# A nanobody against the flagellar chaperone FliS

The target is FliS, a flagellar secretion chaperone from Myxococcota. The site is a helical surface where nonpolar side chains lie among polar and acidic ones.

Target sequence: MTSPLISVTAAASKYRGVQLQTSSPAQLVVMLYDGILRFVTEAHAAIETDDRARMGDRVGRALAIVDELTATLDPKYAPELAENMTALYGFCKRRLYEANLHRDPQALADVKTAIVPLRDAFASISGK

Starting nanobody sequence: EVQLVESGGGLVQAGGSLRLSCVASGITLSPLMTAWYRQPPGNERDWVATILGKSLLYADSVKGRFTVSRDNAKNTLYLQMNSLEPEDTATYYCWDLDSPIWGQGTLVTVSS

The two are predicted to dock like this:
Amino acid sequence: MTSPLISVTAAASKYRGVQLQTSSPAQLVVMLYDGILRFVTEAHAAIETDDRARMGDRVGRALAIVDELTATLDPKYAPELAENMTALYGFCKRRLYEANLHRDPQALADVKTAIVPLRDAFASISGK
Amino acid sequence: EVQLVESGGGLVQAGGSLRLSCVASGITLSPLMTAWYRQPPGNERDWVATILGKSLLYADSVKGRFTVSRDNAKNTLYLQMNSLEPEDTATYYCWDLDSPIWGQGTLVTVSS
């Protein structure tokens, strides 16, 4: 099965490709991180309104993005960075499961805290 | 008992420098990810800087002025803050991927 465009270009071009080509791959990663942040924020709001169905739906959407990011990492050029990012995505998945299980807003906050620094770093190298 | 204890804050004039420390006890600081956050008075907690493996990441507002580092032998995270501005006034907190809690923080006040 062929990986999505994100996986091929994001891993292979994290440093050199982004600097030499359009910022499309890095921008797409930023959009995925923004998606996680949005769904986590919406899940938190759903906890506040006691809307378990919506909370579960938003957490599930955030989990799907984290899974996609994990599956599309290419360690070819930066294996240690890819390993560290995979571990961080694992942390995010565990906290999202905890949020869904316990309706725990702190678990959602932890995901935001972990993702923001990555989002900002990718945004900076995408030429923004 | 797991604790993160921040220290080194204080009152400083704009343009000055401070070095903050965060000592972890009851856990070893994560080899993967540690960070500094700050909470300005009356506002939400904002991200400042992160160590991700060997990579150092900084918020745009502090790039070039702040330096994050760690000393694994002392189980301590550091934040060197130079060229301080009044907008840096906040309570500073450390964060560790493996710690379930926030510490009490250390207050930095930067006067004009």

Numbering is sequential along each chain and follows no antibody scheme. All structures and outcomes here are computed predictions that only experiments could confirm.

In the starting design, the binder's CDR1 loop sets L32 against target N84, A87 and L88, and M33 against target L88, A114 and P117. From CDR2, T50, L52 and L57 meet target P117, N84 and A121, respectively. In CDR3, W95 rests on target T113 and L97 on target L88 and F91. The binder's framework also takes part: Y37 hydrogen-bonds to the backbone of target T113, and W47 lies against target P117 and D120.

## The loops around target N84, F91 and P117

What does L97W do in CDR3?

The variant ranks worse than the starting design. Leucine lies against target L88 and F91, whereas with tryptophan the binder cannot be placed reliably. Both side chains are hydrophobic, so size or shape is the likelier difficulty.

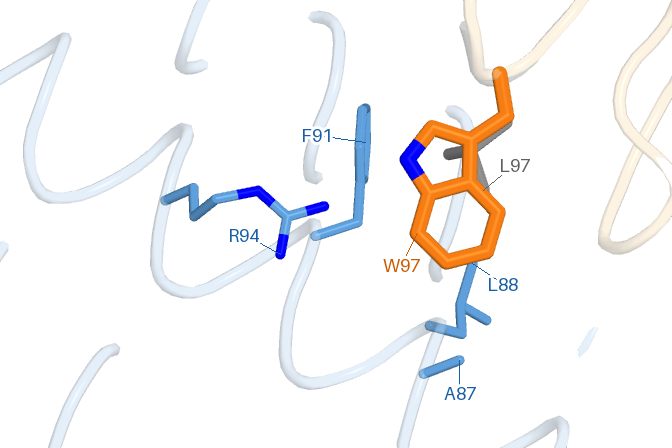
L97W is laid onto the earlier pose, with the old side chain in gray, the new one in orange and target A87, L88, F91 and R94 in blue. Only one of the repeated predictions is pictured each time, with dashes for its possible hydrogen bonds; the text goes by what most predictions agree on, which may be fewer bonds.

How does the same replacement fare in CDR1, as L32W?

Predicted affinity is far higher, and this becomes the best design so far. Tryptophan keeps target N84 and A87 and trades L88 for E83. Elsewhere, binder K63 gains a hydrogen bond to target S124, and binder P100 meets target F91. The benefit may come partly from how the whole nanobody settles.

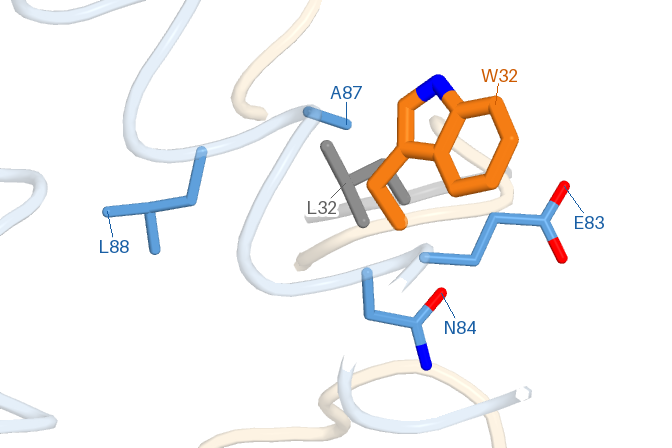
L32W is shown with target E83, N84, A87 and L88.

With W32 carried forward, what follows from G53L in CDR2?

This variant comes out far behind in the prediction. Glycine only grazes target N84, and the leucine version finds no dependable binding position. There may be little room for a side chain, or the loop may need glycine's unusual backbone freedom.

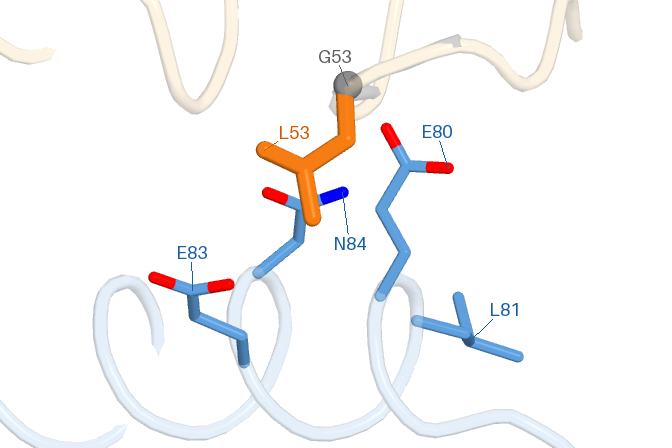
G53L is laid onto the earlier pose near target E80, L81, E83 and N84.

What is the effect of L52H+G53L+W95D?

It ranks far worse. Beforehand, binder L52 and G53 sit by target N84, and binder W95 covers target F91, T113 and A114; afterward, the arrangement is uncertain. Putting a charge on that largely nonpolar patch is plausibly costly, but G53L is damaging alone, so the other replacements cannot be judged.

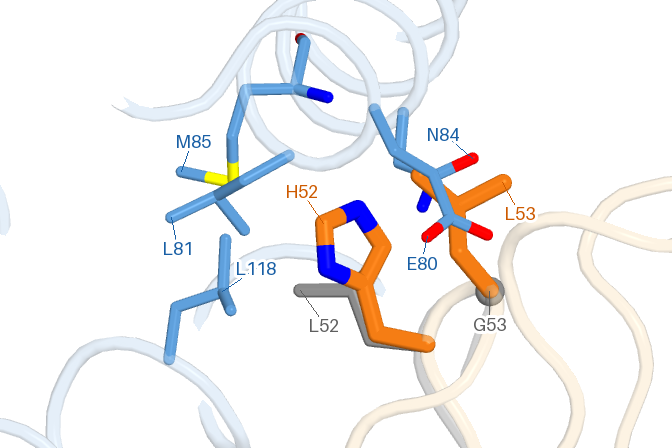
L52H and G53L are overlaid on the earlier pose beside target E80, L81, N84, M85 and L118.

Where does T50F leave the design?

Predicted affinity is much lower. Threonine makes only marginal contact with target P117, and phenylalanine yields no trustworthy complex. A light contact need not mean spare room, and the ring may crowd the target or its own binder neighbors.

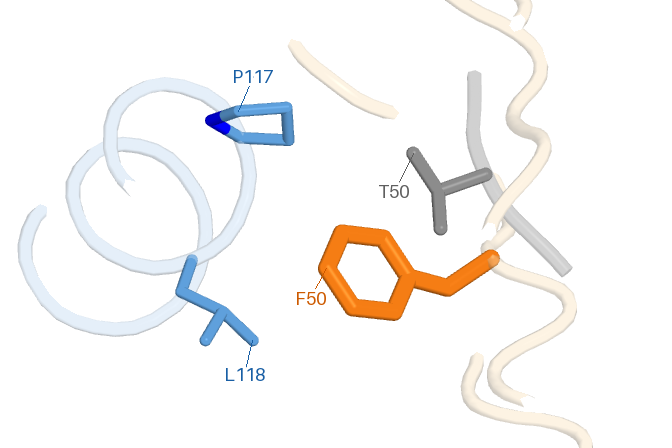
T50F appears beside target P117 and L118.

How does L52M+G53K+L97W compare with the best design so far?

It falls far behind in the prediction, and the binder shifts. Positions 52 and 53 let go of target N84, while position 97 moves from target F91 to N84, L88 and L118. Binder Y37 switches its hydrogen bond from target T113 to D120, and binder M33 loses target L88 and A114. The new contacts apparently do not make up for the old, though no single replacement can be blamed.

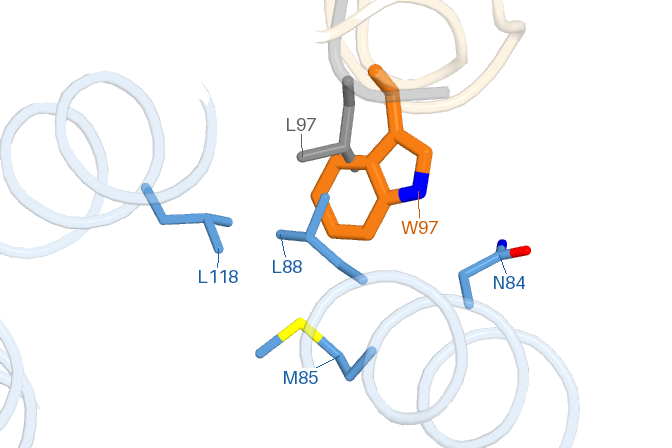
L97W is shown with target N84, M85, L88 and L118, with the old binder laid onto the new pose.

What happens with L97E?

The variant ranks far worse. Leucine rests on target F91, but the glutamate version has no reliable placement. A carboxylate is costly to remove from water, and this hydrophobic patch probably offers it little in return.

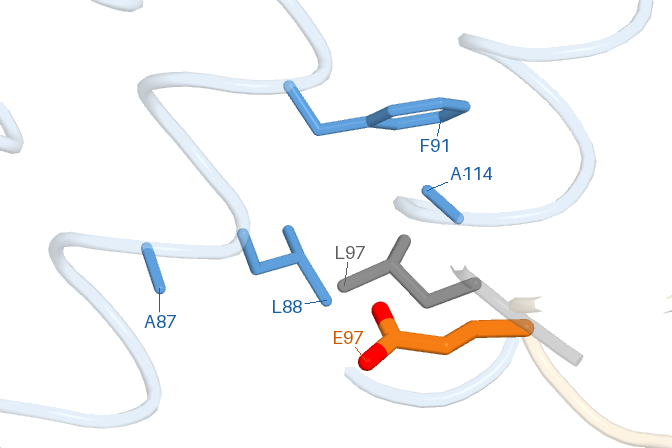
L97E is drawn among target A87, L88, F91 and A114.

What does the prediction make of W32S+T50D+P100G?

Predicted affinity is far lower. The original residues touch target E83, N84 and A87 from position 32, P117 lightly from 50, and F91 from 100, while the variant's contacts cannot be established. Lost surface, a charge near target P117 and a looser CDR3 could each contribute.

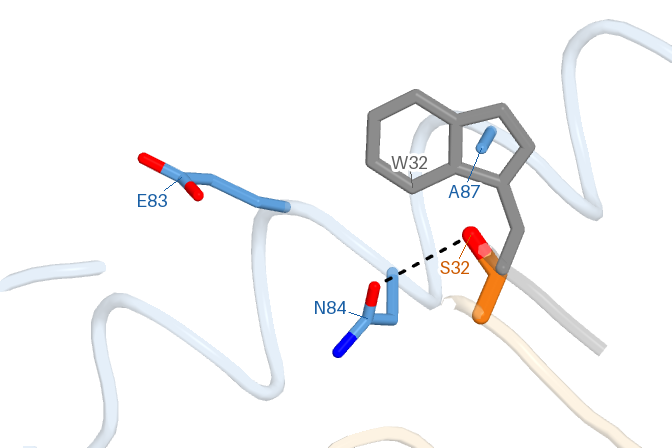
W32S is shown against target E83, N84 and A87.

And what of P100A by itself?

It comes out far ahead in the prediction and joins W32 in the best design so far. Alanine touches target F91 just as proline does, and binder M33 loses its contact with target L88. These contacts do not explain the gain; relief from proline's backbone constraint is one possibility.

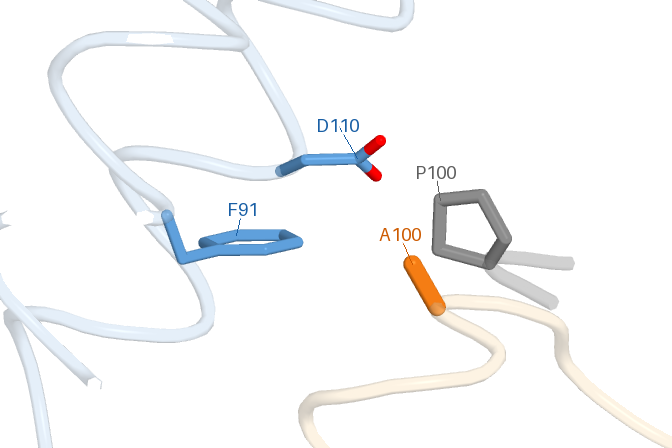
P100A appears with target F91 and D110.

How does this design respond to M33A in CDR1?

The variant ranks far worse. Methionine reaches target A114 and P117, whereas alanine holds no lasting contact. A long, flexible, nonpolar side chain seems to fill a space that a methyl group cannot span.

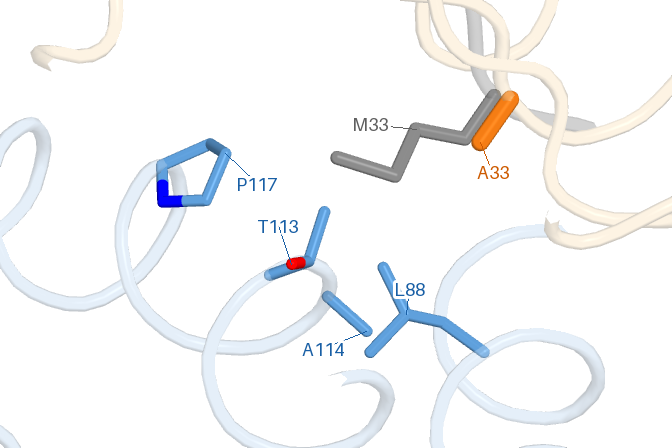
M33A is drawn with target L88, T113, A114 and P117.

## CDR2 and the other loops, from target E80 to A121

What does G53A change?

Predicted affinity is lower. Alanine sits more fully against target N84 than glycine does, so lost contact there is not the cause. Together with G53L, this suggests that the loop prefers glycine's flexibility or small size.

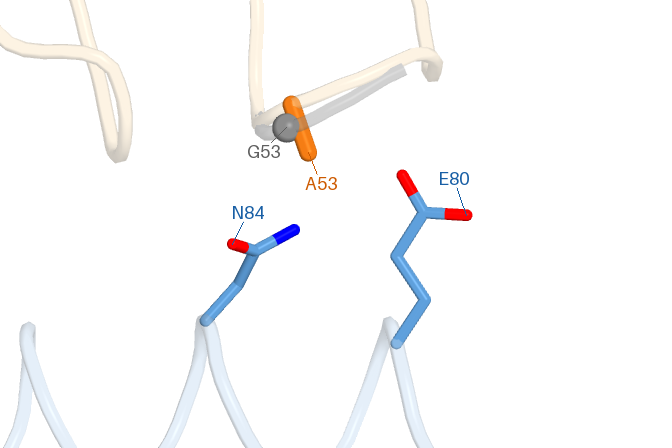
G53A is shown next to target E80 and N84.

How does K54R+L57Y+A100W fare?

It lands far behind in the prediction. In the best design so far, binder K54 forms a salt bridge with target E80, binder L57 meets target A121, and binder A100 meets target F91. The variant cannot be positioned with confidence. Every replacement adds bulk, so crowding is plausible, but its source is unresolved.

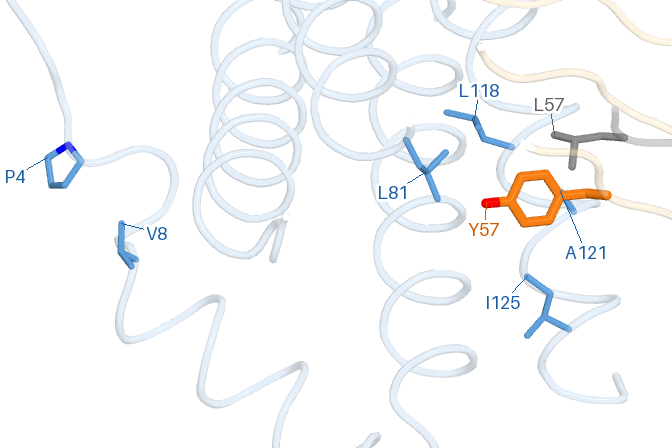
L57Y is drawn with target P4, V8, L81, L118, A121 and I125.

What comes of S55L?

The variant ranks about the same and is not carried forward. Serine has no persistent partner, while leucine brushes target L81. Binder M33 also regains target L88, and binder L97 picks up target A87, so added contacts alone do not guarantee a better ranking.

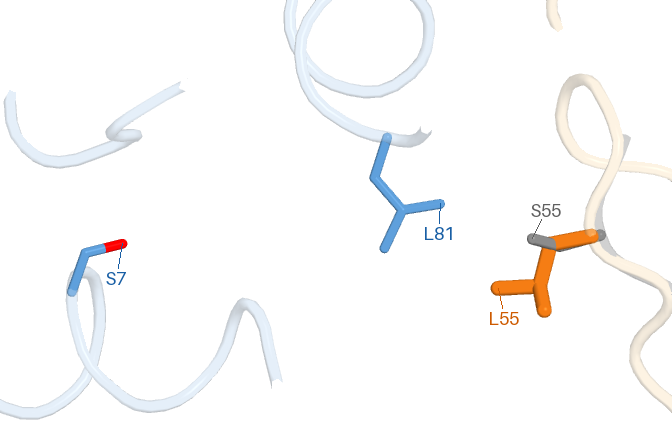
S55L appears near target S7 and L81.

What does L57Y do on its own?

Predicted affinity is lower. Tyrosine still meets target A121, but binder L52 loses its contact with target L81. The larger ring may nudge CDR2 out of its preferred fit.

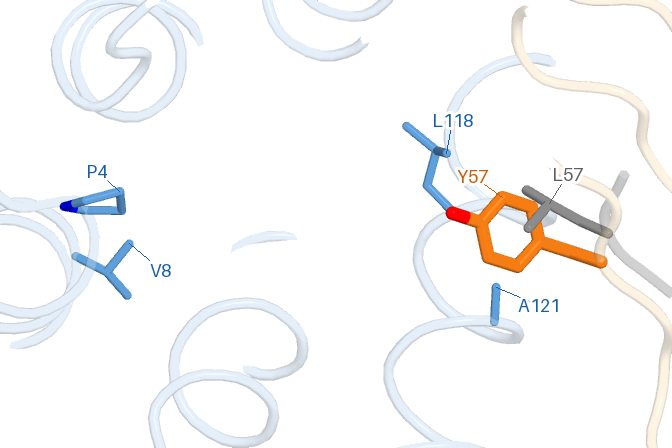
L57Y is shown among target P4, V8, L118 and A121.

Where does W32Q+S55L+L97I rank?

It ranks better and becomes the best design so far, retaining A100. Glutamine keeps target A87 but gives up tryptophan's contacts with E83 and N84. Binder L55 lies against target L5 and L81, where serine had no steady partner, and isoleucine preserves leucine's contacts with target L88 and F91. The added hydrophobic contact may help, but S55L alone is neutral, so the credit belongs to the combination.

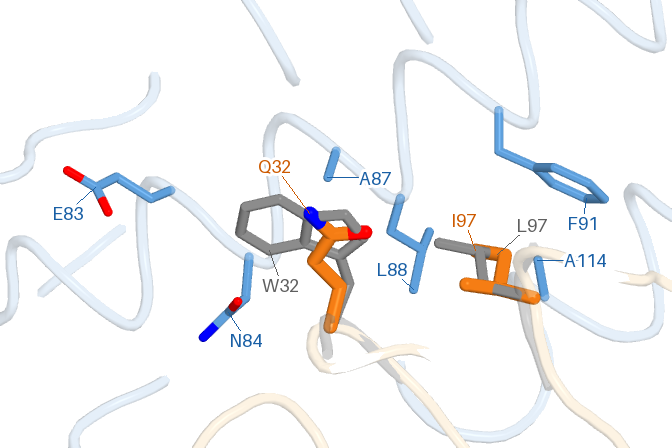
L97I and W32Q are drawn with target E83, N84, A87, L88, F91 and A114.

## CDR2 beside target N84, D120 and A121

With those replacements in place, what is the effect of L57D?

Predicted affinity is far lower. Aspartate still touches target A121 but brings a negative charge close to target D120. Binder D60 also ends up near that residue and loses its hydrogen bond to target S124, while binder L55 leaves target L5. Repulsion probably outweighs the new contacts of binder W47 and T50 with target V116 and P117.

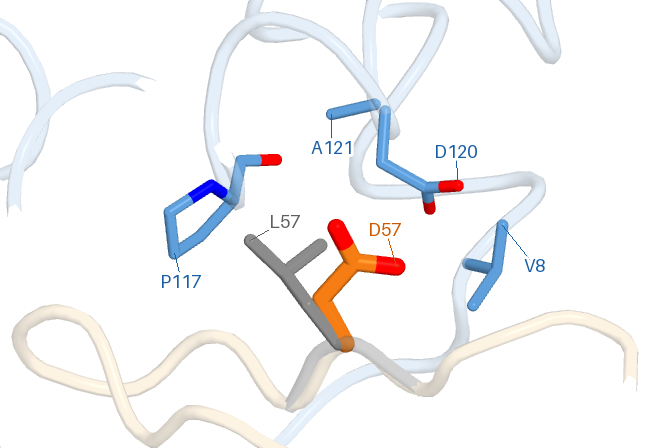
L57D is shown with target V8, P117, D120 and A121, with the old binder laid onto the new pose.

How does G53S turn out?

It comes out behind in the prediction. Where glycine only skims target N84, serine lies against it and hydrogen-bonds to both N84 and E80. Binder M33 gains target A114, but binder L55 loses target L81. As with alanine and leucine, a side chain here may disturb the loop, at a cost the hydrogen bonds do not repay.

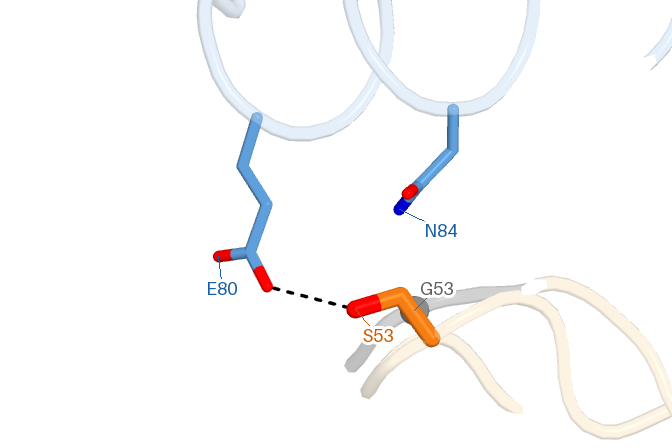
G53S appears beside target E80 and N84.

What happens with L57T?

The variant ranks worse. Threonine maintains the contact with target A121, and binder M33 gains target A114, but binder L55 parts from target L5. A shorter, more polar side chain may support this stretch of CDR2 less well.

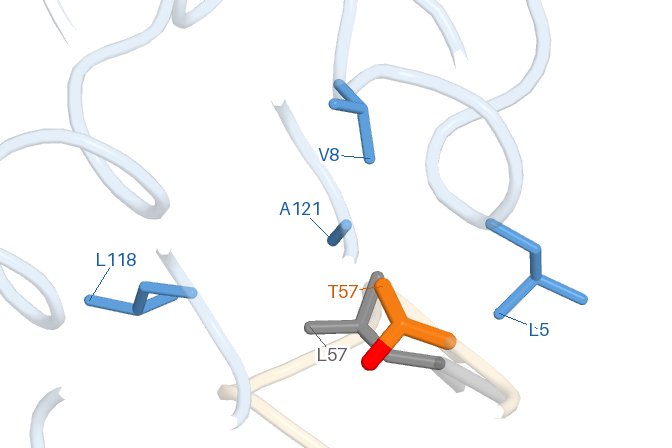
L57T is drawn with target L5, V8, L118 and A121.

How does L57N compare?

Predicted affinity is lower than for the best design so far. Asparagine keeps leucine's contact with target A121, but the hydrogen bond from binder D60 to target S124 disappears. The setback is smaller than with the similarly shaped aspartate, suggesting that polarity is unfavorable here and that negative charge adds a further cost.

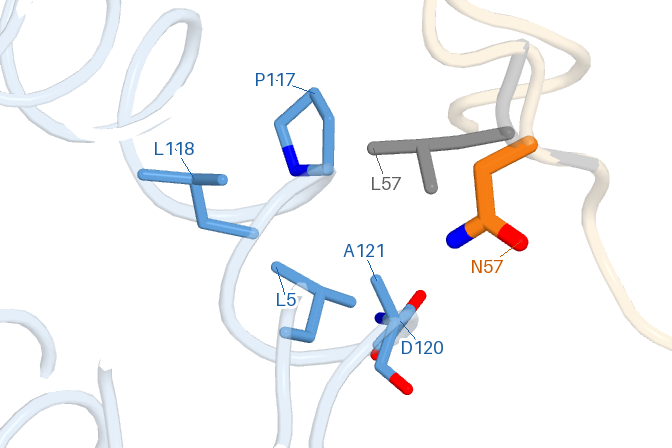
L57N is shown with target L5, P117, L118, D120 and A121.

## The whole interface

The best design overall carries L32Q+S55L+L97I+P100A relative to the start. It ranks far better than the starting design, and its interface is predicted with confidence.

Final nanobody sequence: EVQLVESGGGLVQAGGSLRLSCVASGITLSPQMTAWYRQPPGNERDWVATILGKLLLYADSVKGRFTVSRDNAKNTLYLQMNSLEPEDTATYYCWDIDSAIWGQGTLVTVSS

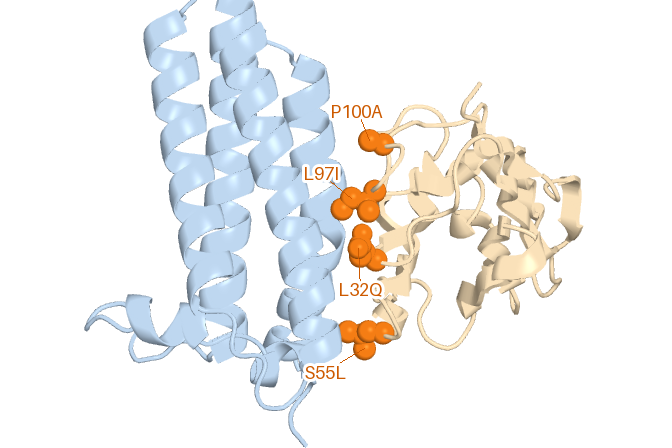
The final complex is shown with the target in pale blue, the binder in pale orange and the side chains that differ from the start as orange spheres.

The predictions favor a binder that covers the target's nonpolar surface with closely fitting side chains. Around target L88 and F91, that means leucine or isoleucine at binder position 97 and alanine over proline at 100, alongside W95, which is never replaced alone. Binder M33 supplies the reach to target P117. Position 32 is more permissive: tryptophan far outranks leucine, and glutamine serves within the final combination.

In CDR2, the predictions favor glycine at 53 and leucine at 57, against target A121. Binder L52 and L55 cover target L81, with L55 also reaching target L5, although L55 accompanies a gain only in combination.

Polar contacts complete the modelled interface, joining binder K54 to target E80, binder Y37 to the backbone of target T113, and binder D60 and K63 to target S124. Framework W47 adds aromatic surface against target P117 and D120, as framework W102 does against target T113. No variant tests these residues individually.

The predictions disfavor negative charge at binder positions 57 and 97, large rings at 50, 57 and 97, small polar residues at 57, shortening M33 to alanine, and every side chain tried at 53.